The target was a bacterial protein of the YcfA family, or possibly one domain of it.

Target sequence: MSPRLPNITAKEAASAFAKAGFKLVGQRGSHARMKNAEGVQIVIPMHTGDIKRPLLKAAIKQAGLTETEFRKLL

The starting design was a 71-residue minibinder: VPKPFDEMSPAERQAYTNRATYRFMDQLDRADREFRGDDDGYERAMRRIARPFLRAQREQREYRARARRAQ

This is the structural model for those sequences.
């Protein structure tokens, strides 16, 4: 199932999560915290380059999205 | 003994999820250092450290769904 989730940058991931209603609300260390209107929080890296796939998958789950739903926001 | 999520106030729920998020962020920074150049190690660590954070978010979503049905 998972081969369809492409390698993407942290910036591309943040843009997709913004379309899902998440806003950047803070930072801790090398990672940023985004939060939606319901108070759900996700964590993304702040550096350029591709986001590590295990972290991306965790963020998608955190956001309450399937990988199919997330891909549509790219 | 930890309080069930349903018995928490709104402020307690937010504090709980904030703590889980900050703990996860600290653990991510540690994993980045410990598993530099070790993708398999990073993946195993991620599965372990993400679990409490994912659980906290799932509990919040399920609580809101239950609250909507009770209205």
């Amino acid at each position: 199932m998972s081969p369809r989730l492409p390698n993407i940058t942290a910036k591309e991931a943040a843009s997709a999560f913004a379309k899902a209603g998440f806003k950047l609300v803070g930072q801790r260390g090398s990672h940023a915290r985004m939060k939606n209107a319901e108070g759900v929080q996700i964590v993304i890296p702040m550096h350029t380059g591709d986001i590590k796939r295990p972290l991306l998958k965790a963020a998608i789950k955190q956001a309450g999205l399937t990988e199919t739903e997330f891909r549509k926001l790219l | 003994v930890p309080k069930p999520f349903d018995e928490m106030s709104p402020a307690e729920r937010q504090a709980y999820t904030n703590r889980a998020t900050y703990r996860f962020m600290d653990q991510l920074d540690r994993a980045d250092r410990e598993f530099r150049g070790d993708d398999d190690g990073y993946e195993r660590a991620m599965r372990r450290i993400a679990r409490p954070f994912l659980r906290a978010q799932r509990e919040q979503r399920e609580y809101r769904a239950r609250a909507r049905r009770a209205q």

The site spanned a face of the target's sheet (including R28, H31, R33, K35, Q41 and V43), the adjoining loops (G29, S30, E38 and K52) and a helical patch (P54, L55, A58 and Q62). The binder's first helix lay mainly over the sheet, while its second ran past the helical patch toward E38. Every structure and outcome described here was computed, and none was measured. Each step mutated the best design so far, called the parent sequence, and was compared with it.

Step 1 made Y42D/Q57Y, and for this variant we'd expect binding to be much weaker than the starting design's. On the binder's second helix, Y42 had rested against the target's K52 and P54, and Q57 had hydrogen-bonded to the backbone of Q41. The variant could not be placed reliably on the target, so its contacts were unknown. Trading an aromatic ring for a small charged group may have hurt, as may replacing the glutamine with a bulky ring.

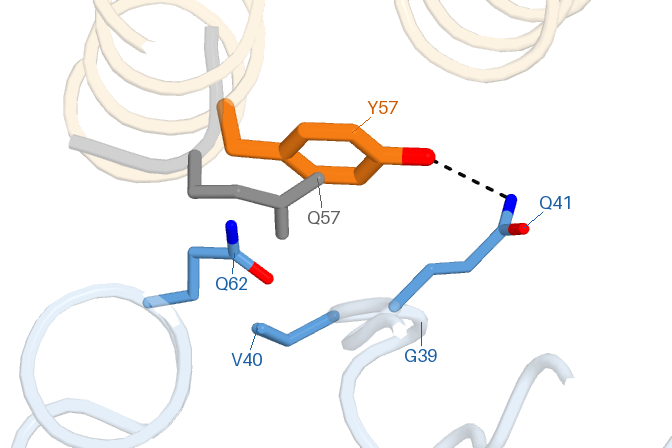
Q57Y near the target's G39, V40, Q41 and Q62, with the old side chain in gray, the new one in orange and target residues in blue. These views use one predicted model apiece and draw its polar contacts as dashes; some don't hold up in repeat predictions, and the text doesn't count them.

Step 2 made F24L, which, taken on its own, appeared to strongly disfavor binding in the prediction. On the first helix, leucine still met the target's V43 as phenylalanine had, but the binder's D32 lost its salt bridge to K52 and its Y42 left P54. The larger, flat ring may have been needed to seat the binder so that these more distant contacts could form.

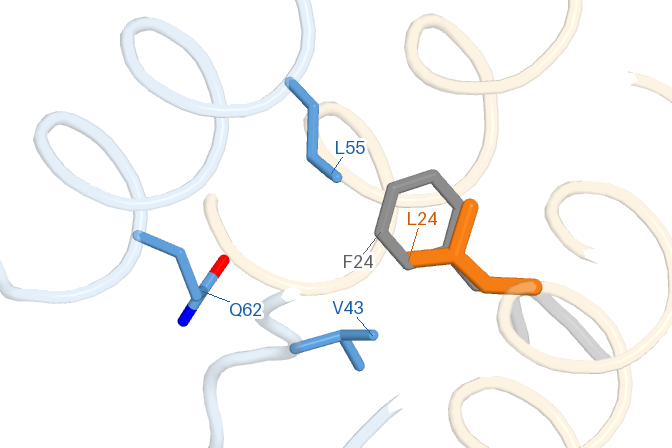
F24L beside the target's V43, L55 and Q62.

Step 3, F24I/L54T, gave a much worse predicted binder. Isoleucine only grazed the target's V43, and threonine on the second helix kept leucine's contact with Q62 but not with K61. The binder's Y42 again left P54, and its D32 turned from K52 to H47 while D39 took over the salt bridge. This resemblance to step 2 suggested that the missing ring mattered, though L54T could have contributed.

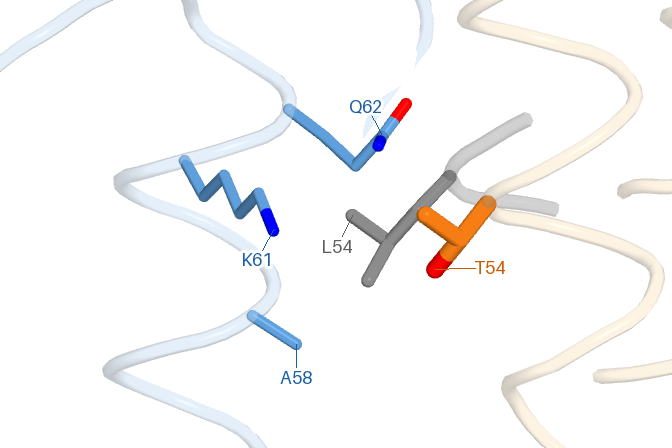
L54T beside the target's A58, K61 and Q62.

In step 4, variant F53Y behaved as an improved binder in the model and became the parent sequence. The phenylalanine on the second helix had leaned on the target's Q62, whereas tyrosine lay against V43 and hydrogen-bonded to the backbone of Q41. An exposed strand backbone offers polar partners that phenylalanine cannot use, so the added hydroxyl was the likely source of the gain.

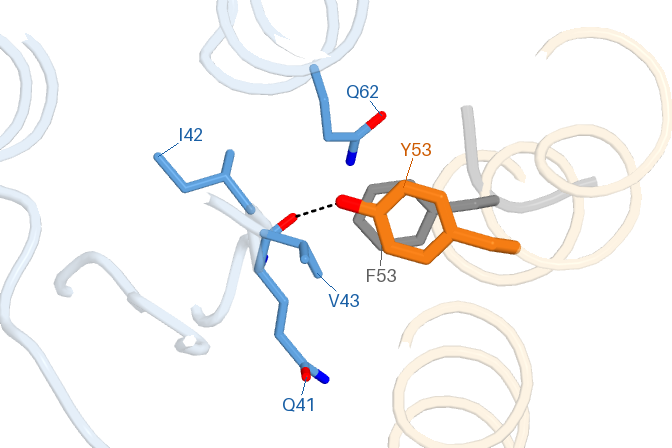
F53Y among the target's Q41, I42, V43 and Q62.

Step 5 made D29E/E43L, for which we'd expect far weaker binding than the parent sequence's. The binder's D29 had hydrogen-bonded to H31 and the S30 backbone, and the longer glutamate engaged this turn of the target even more extensively. L43 touched P54 as E43 had. However, the binder's L28 came off L55 and its Y42 off P54, so the added hydrogen bonds may have come at the cost of hydrophobic fit.

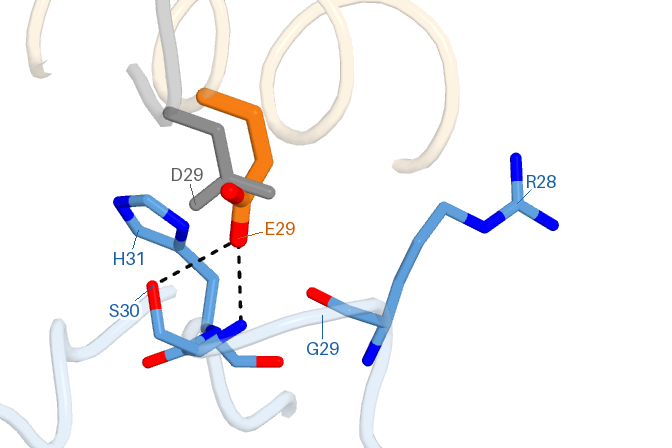
D29E beside the target's R28, G29, S30 and H31.

In step 6, Y22L by itself appeared neutral for predicted binding and was not kept. The tyrosine on the first helix had lain against the target's R28 and R33 and hydrogen-bonded to R33. Leucine touched only R28, and the binder's Y53 slipped off V43. Neither the ring nor its hydrogen bond seemed essential at position 22.

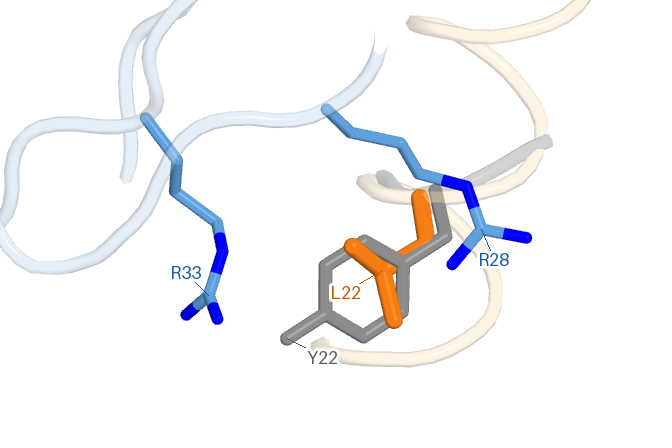
Y22L next to the target's R28 and R33.

Step 7, D26E/D29V, produced a far worse binder by prediction. The binder's D26 had formed a salt bridge with R28, and its D29 had held the S30–H31 turn. No trustworthy complex emerged for the variant. Valine's side chain cannot hydrogen-bond, which made it a plausible culprit, but lengthening the acid at 26 might also have disturbed the fit.

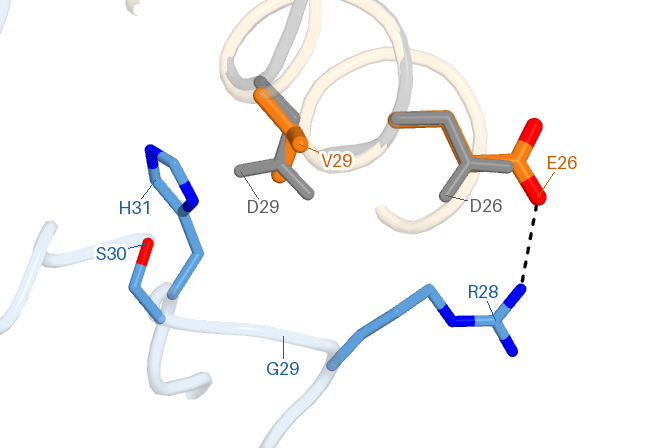
D26E and D29V near the target's R28, G29, S30 and H31.

In step 8, variant Q14E/M46F was modelled as an improved binder, and both mutations were carried forward. On the second helix, phenylalanine kept methionine's contacts with the target's P54 and L55 and also reached A58, plausibly covering this nonpolar patch more fully. On the first helix, E14 only brushed K35, much as glutamine had, though it brought an opposite charge near that lysine. The binder's D39 also gained a salt bridge to K52, while its T21 lay less closely against Q41. Neither mutation could be credited separately.

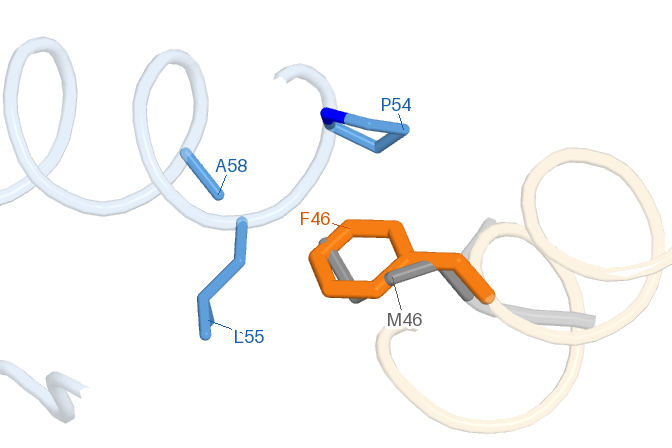
M46F against the target's P54, L55 and A58.

Step 9 made F46M/Y53F, and we'd expect this variant to bind more weakly than the parent sequence. With both starting residues restored, position 46 no longer reached the target's A58, and position 53 touched Q41 and Q62 without the backbone hydrogen bond. The D39–K52 salt bridge also went. The result agreed with steps 4 and 8, but could not show how much each reversal cost.

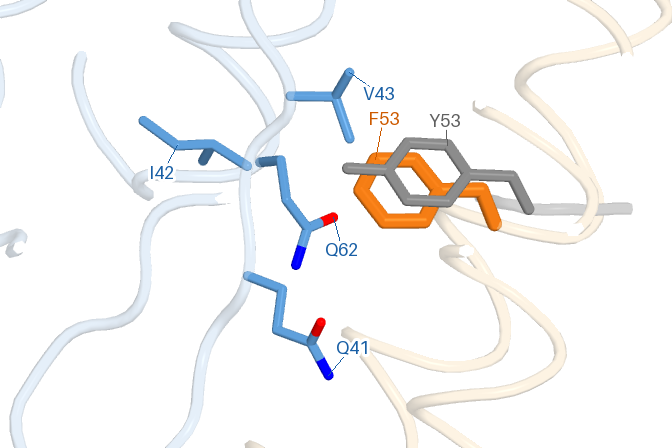
Y53F among the target's Q41, I42, V43 and Q62.

Step 10 made N18T/Y22L, which together appeared to favor binding in the prediction and entered the parent sequence. On the first helix, threonine preserved asparagine's hydrogen bond to the target's Q41, and L22 again touched only R28. Elsewhere the binder's D29 settled against G29, Y53 moved from V43 to Q62, and R61 hydrogen-bonded to Q62, while T21 lost its hydrogen bond to Q41. The neutral result in step 6 hinted at a role for N18T, but the parent had since changed, and the local contacts did not explain the gain.

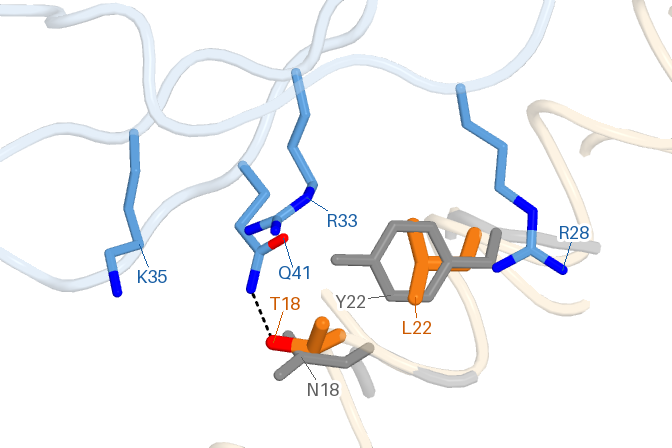
N18T and Y22L with the target's R28, R33, K35 and Q41.

Step 11, L54V, brought no real change in predicted binding, so leucine stayed. The shorter valine hardly reached the target's Q62, and the binder's R61 lost its hydrogen bond to that residue. Both contacts therefore seemed dispensable.

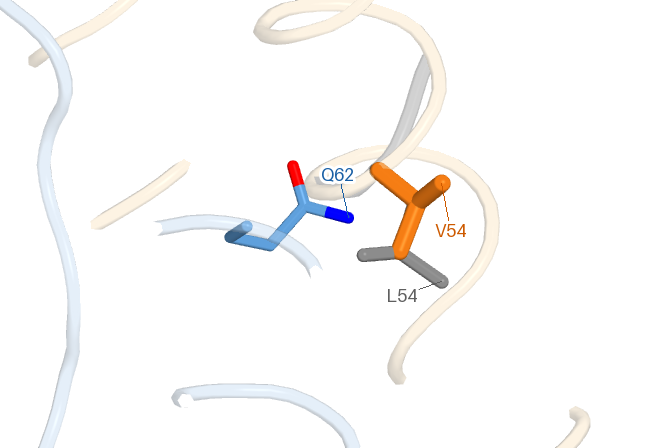
L54V next to the target's Q62.

In step 12, variant T18V/F24L behaved as a severely compromised binder in the model. Valine resembles threonine in shape but lacks its hydroxyl, and the hydrogen bond to the target's Q41 disappeared. The binder's F24 by then touched both V43 and L55, whereas leucine reached only V43. F24L had been damaging alone in step 2, so the cost of T18V remained uncertain.

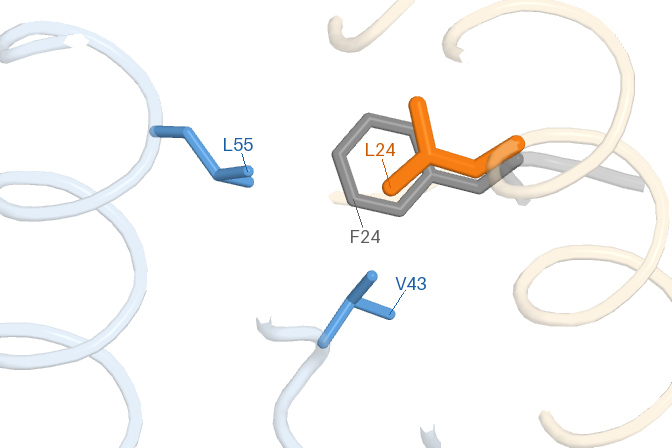
F24L beside the target's V43 and L55.

Step 13 made F24Y/D32H, for which we'd expect much weaker binding than the parent sequence's. Tyrosine kept the target's V43 but lost L55, perhaps because a hydroxyl suited this nonpolar spot poorly. Histidine, on the first helix, lay against H47 and gave up aspartate's salt bridge to K52. The binder's D29 also lost its hydrogen bond to H31, and its Y42 shifted from P54 to L55. Either mutation could have been responsible.

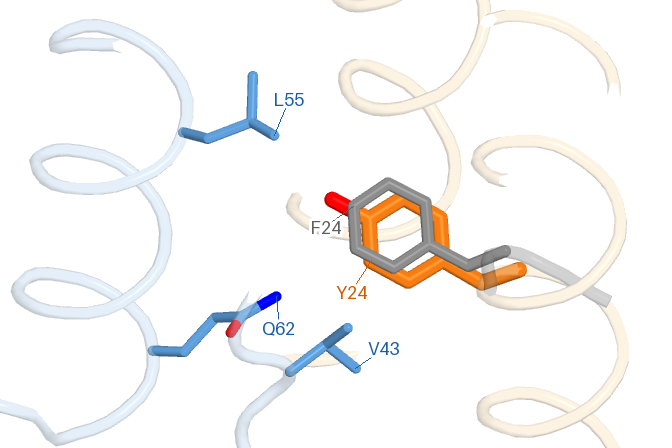
F24Y beside the target's V43, L55 and Q62.

In step 14, T17V/L54V appeared neutral for computed binding, and neither mutation was retained. On the first helix, valine sat against the target's Q41, which threonine had only skimmed. V54 again drew back from Q62, and the binder's R61 lost its hydrogen bond there. Since L54V had been neutral alone, the closer contact at 17 seemed to add little.

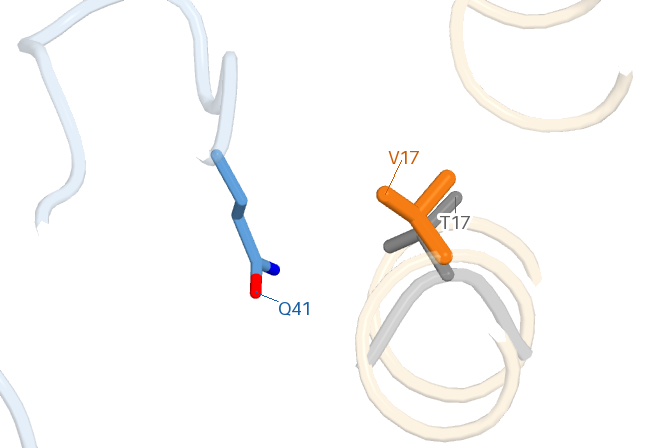
T17V next to the target's Q41.

Step 15, E14I/R61Q, gave a worse predicted binder. In the parent sequence, E14 had come to form a salt bridge with the target's K35, whereas isoleucine merely grazed Q41. At binder position 61, glutamine lay against V40 instead of bonding to Q62. That hydrogen bond had been lost harmlessly before, which pointed tentatively to the salt bridge, although removing the arginine could have had other costs.

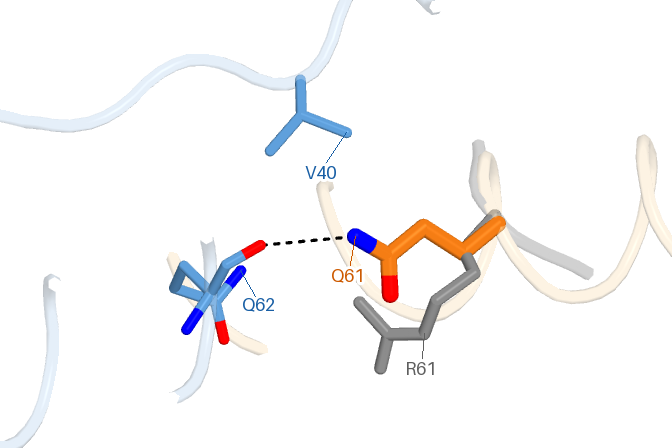
R61Q near the target's V40 and Q62.

In step 16, variant F46L/Q57R was modelled as a compromised binder. Leucine touched the target's K52 and P54 but left L55 and A58. Arginine lay against Q62, abandoning glutamine's hydrogen bond to the Q41 backbone. The binder's Y53 lost its own bond to that backbone, and its Y42 left P54. Poorer coverage of the helical patch and a looser hold on the strand were both plausible causes.

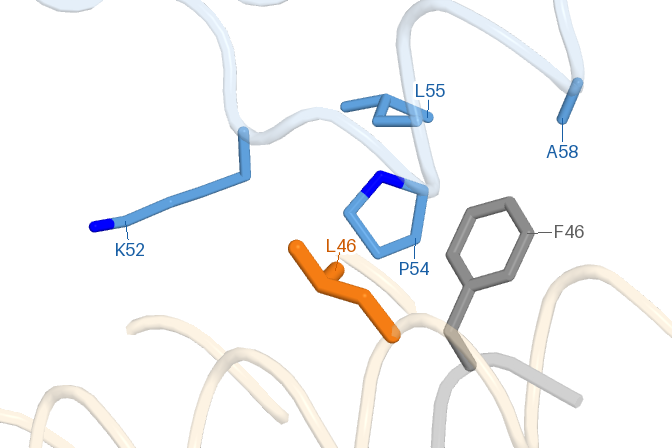
F46L among the target's K52, P54, L55 and A58.

Step 17 made T17V alone, and we'd expect binding on par with the parent sequence's, which was left unchanged. Valine again sat closer to the target's Q41 than threonine had, while Q62 gained contact with the binder's Q57 and lost the hydrogen bond from R61. As in step 14, the extra nonpolar contact with a polar side chain brought no evident benefit.

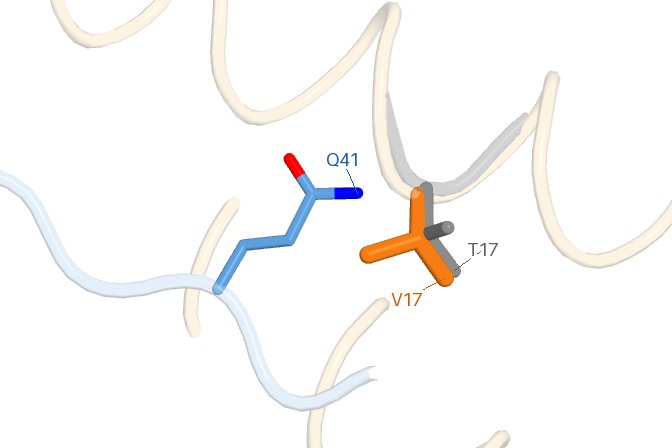
T17V beside the target's Q41.

Step 18 made M25F/R64W, a pair that appeared to strongly disfavor predicted binding. On the first helix, M25 had nestled among the target's R28, H31, A32, R33 and V43, and on the second, R64 had hydrogen-bonded to the E38 backbone. The variant had no dependable binding position. A rigid ring may not have fitted where flexible methionine did, and tryptophan removed a positive charge beside E38, but the two effects could not be separated.

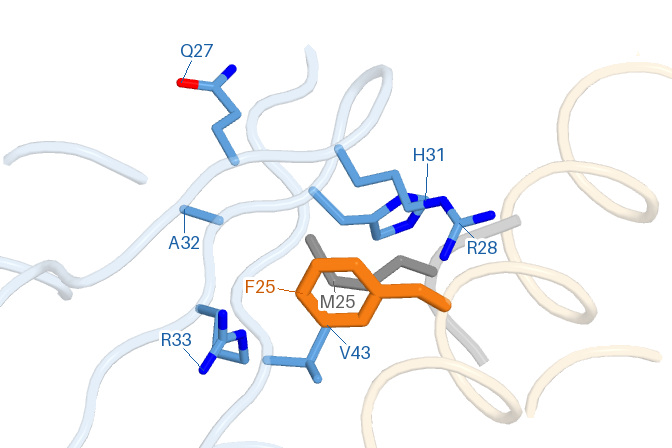
M25F among the target's Q27, R28, H31, A32, R33 and V43.

The best design overall came from step 10 and carried Q14E/N18T/Y22L/M46F/F53Y. It was predicted to bind far better than the starting design, with a confidently modelled interface.

Final sequence: VPKPFDEMSPAEREAYTTRATLRFMDQLDRADREFRGDDDGYERAFRRIARPYLRAQREQREYRARARRAQ

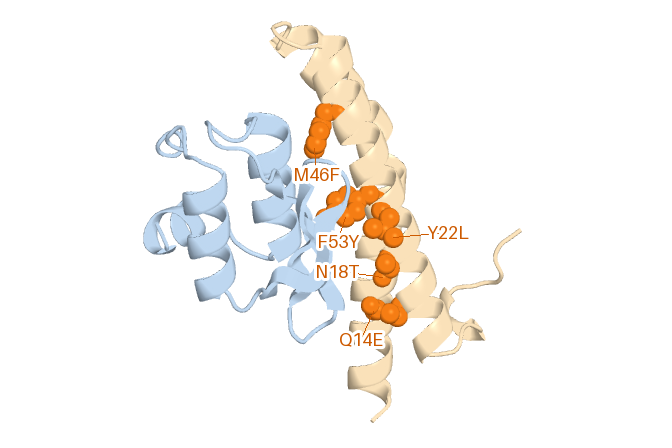
The whole final complex, with the target in pale blue, the binder in pale orange and the side chains that differ from the start as orange spheres.

The predictions favored a binder with a close-fitting hydrophobic center. That meant phenylalanine at 24 against the target's V43 and L55, methionine at 25 on the sheet, and aromatic rings at 42 and 46 over the P54 region. Around this center they favored side chains able to hydrogen-bond with the target's Q41: tyrosine at 53 and glutamine at 57 for its backbone, and threonine at 18. The best design also set acidic residues at 14, 26 and 32 against the target's K35, R28 and K52, with aspartate at 29 holding the S30–H31 turn. The clearest evidence concerned F24 and Y53, since the case for the others rested on paired mutations.

Binder positions 17, 22 and 54 tolerated the aliphatic replacements tested singly. The predictions argued against replacing F24 and, less directly, against enlarging M25, shrinking F46 or altering D29. Added contacts did not reliably help, and every variant seen to pull the binder's Y42 off the target's P54 was predicted to bind worse.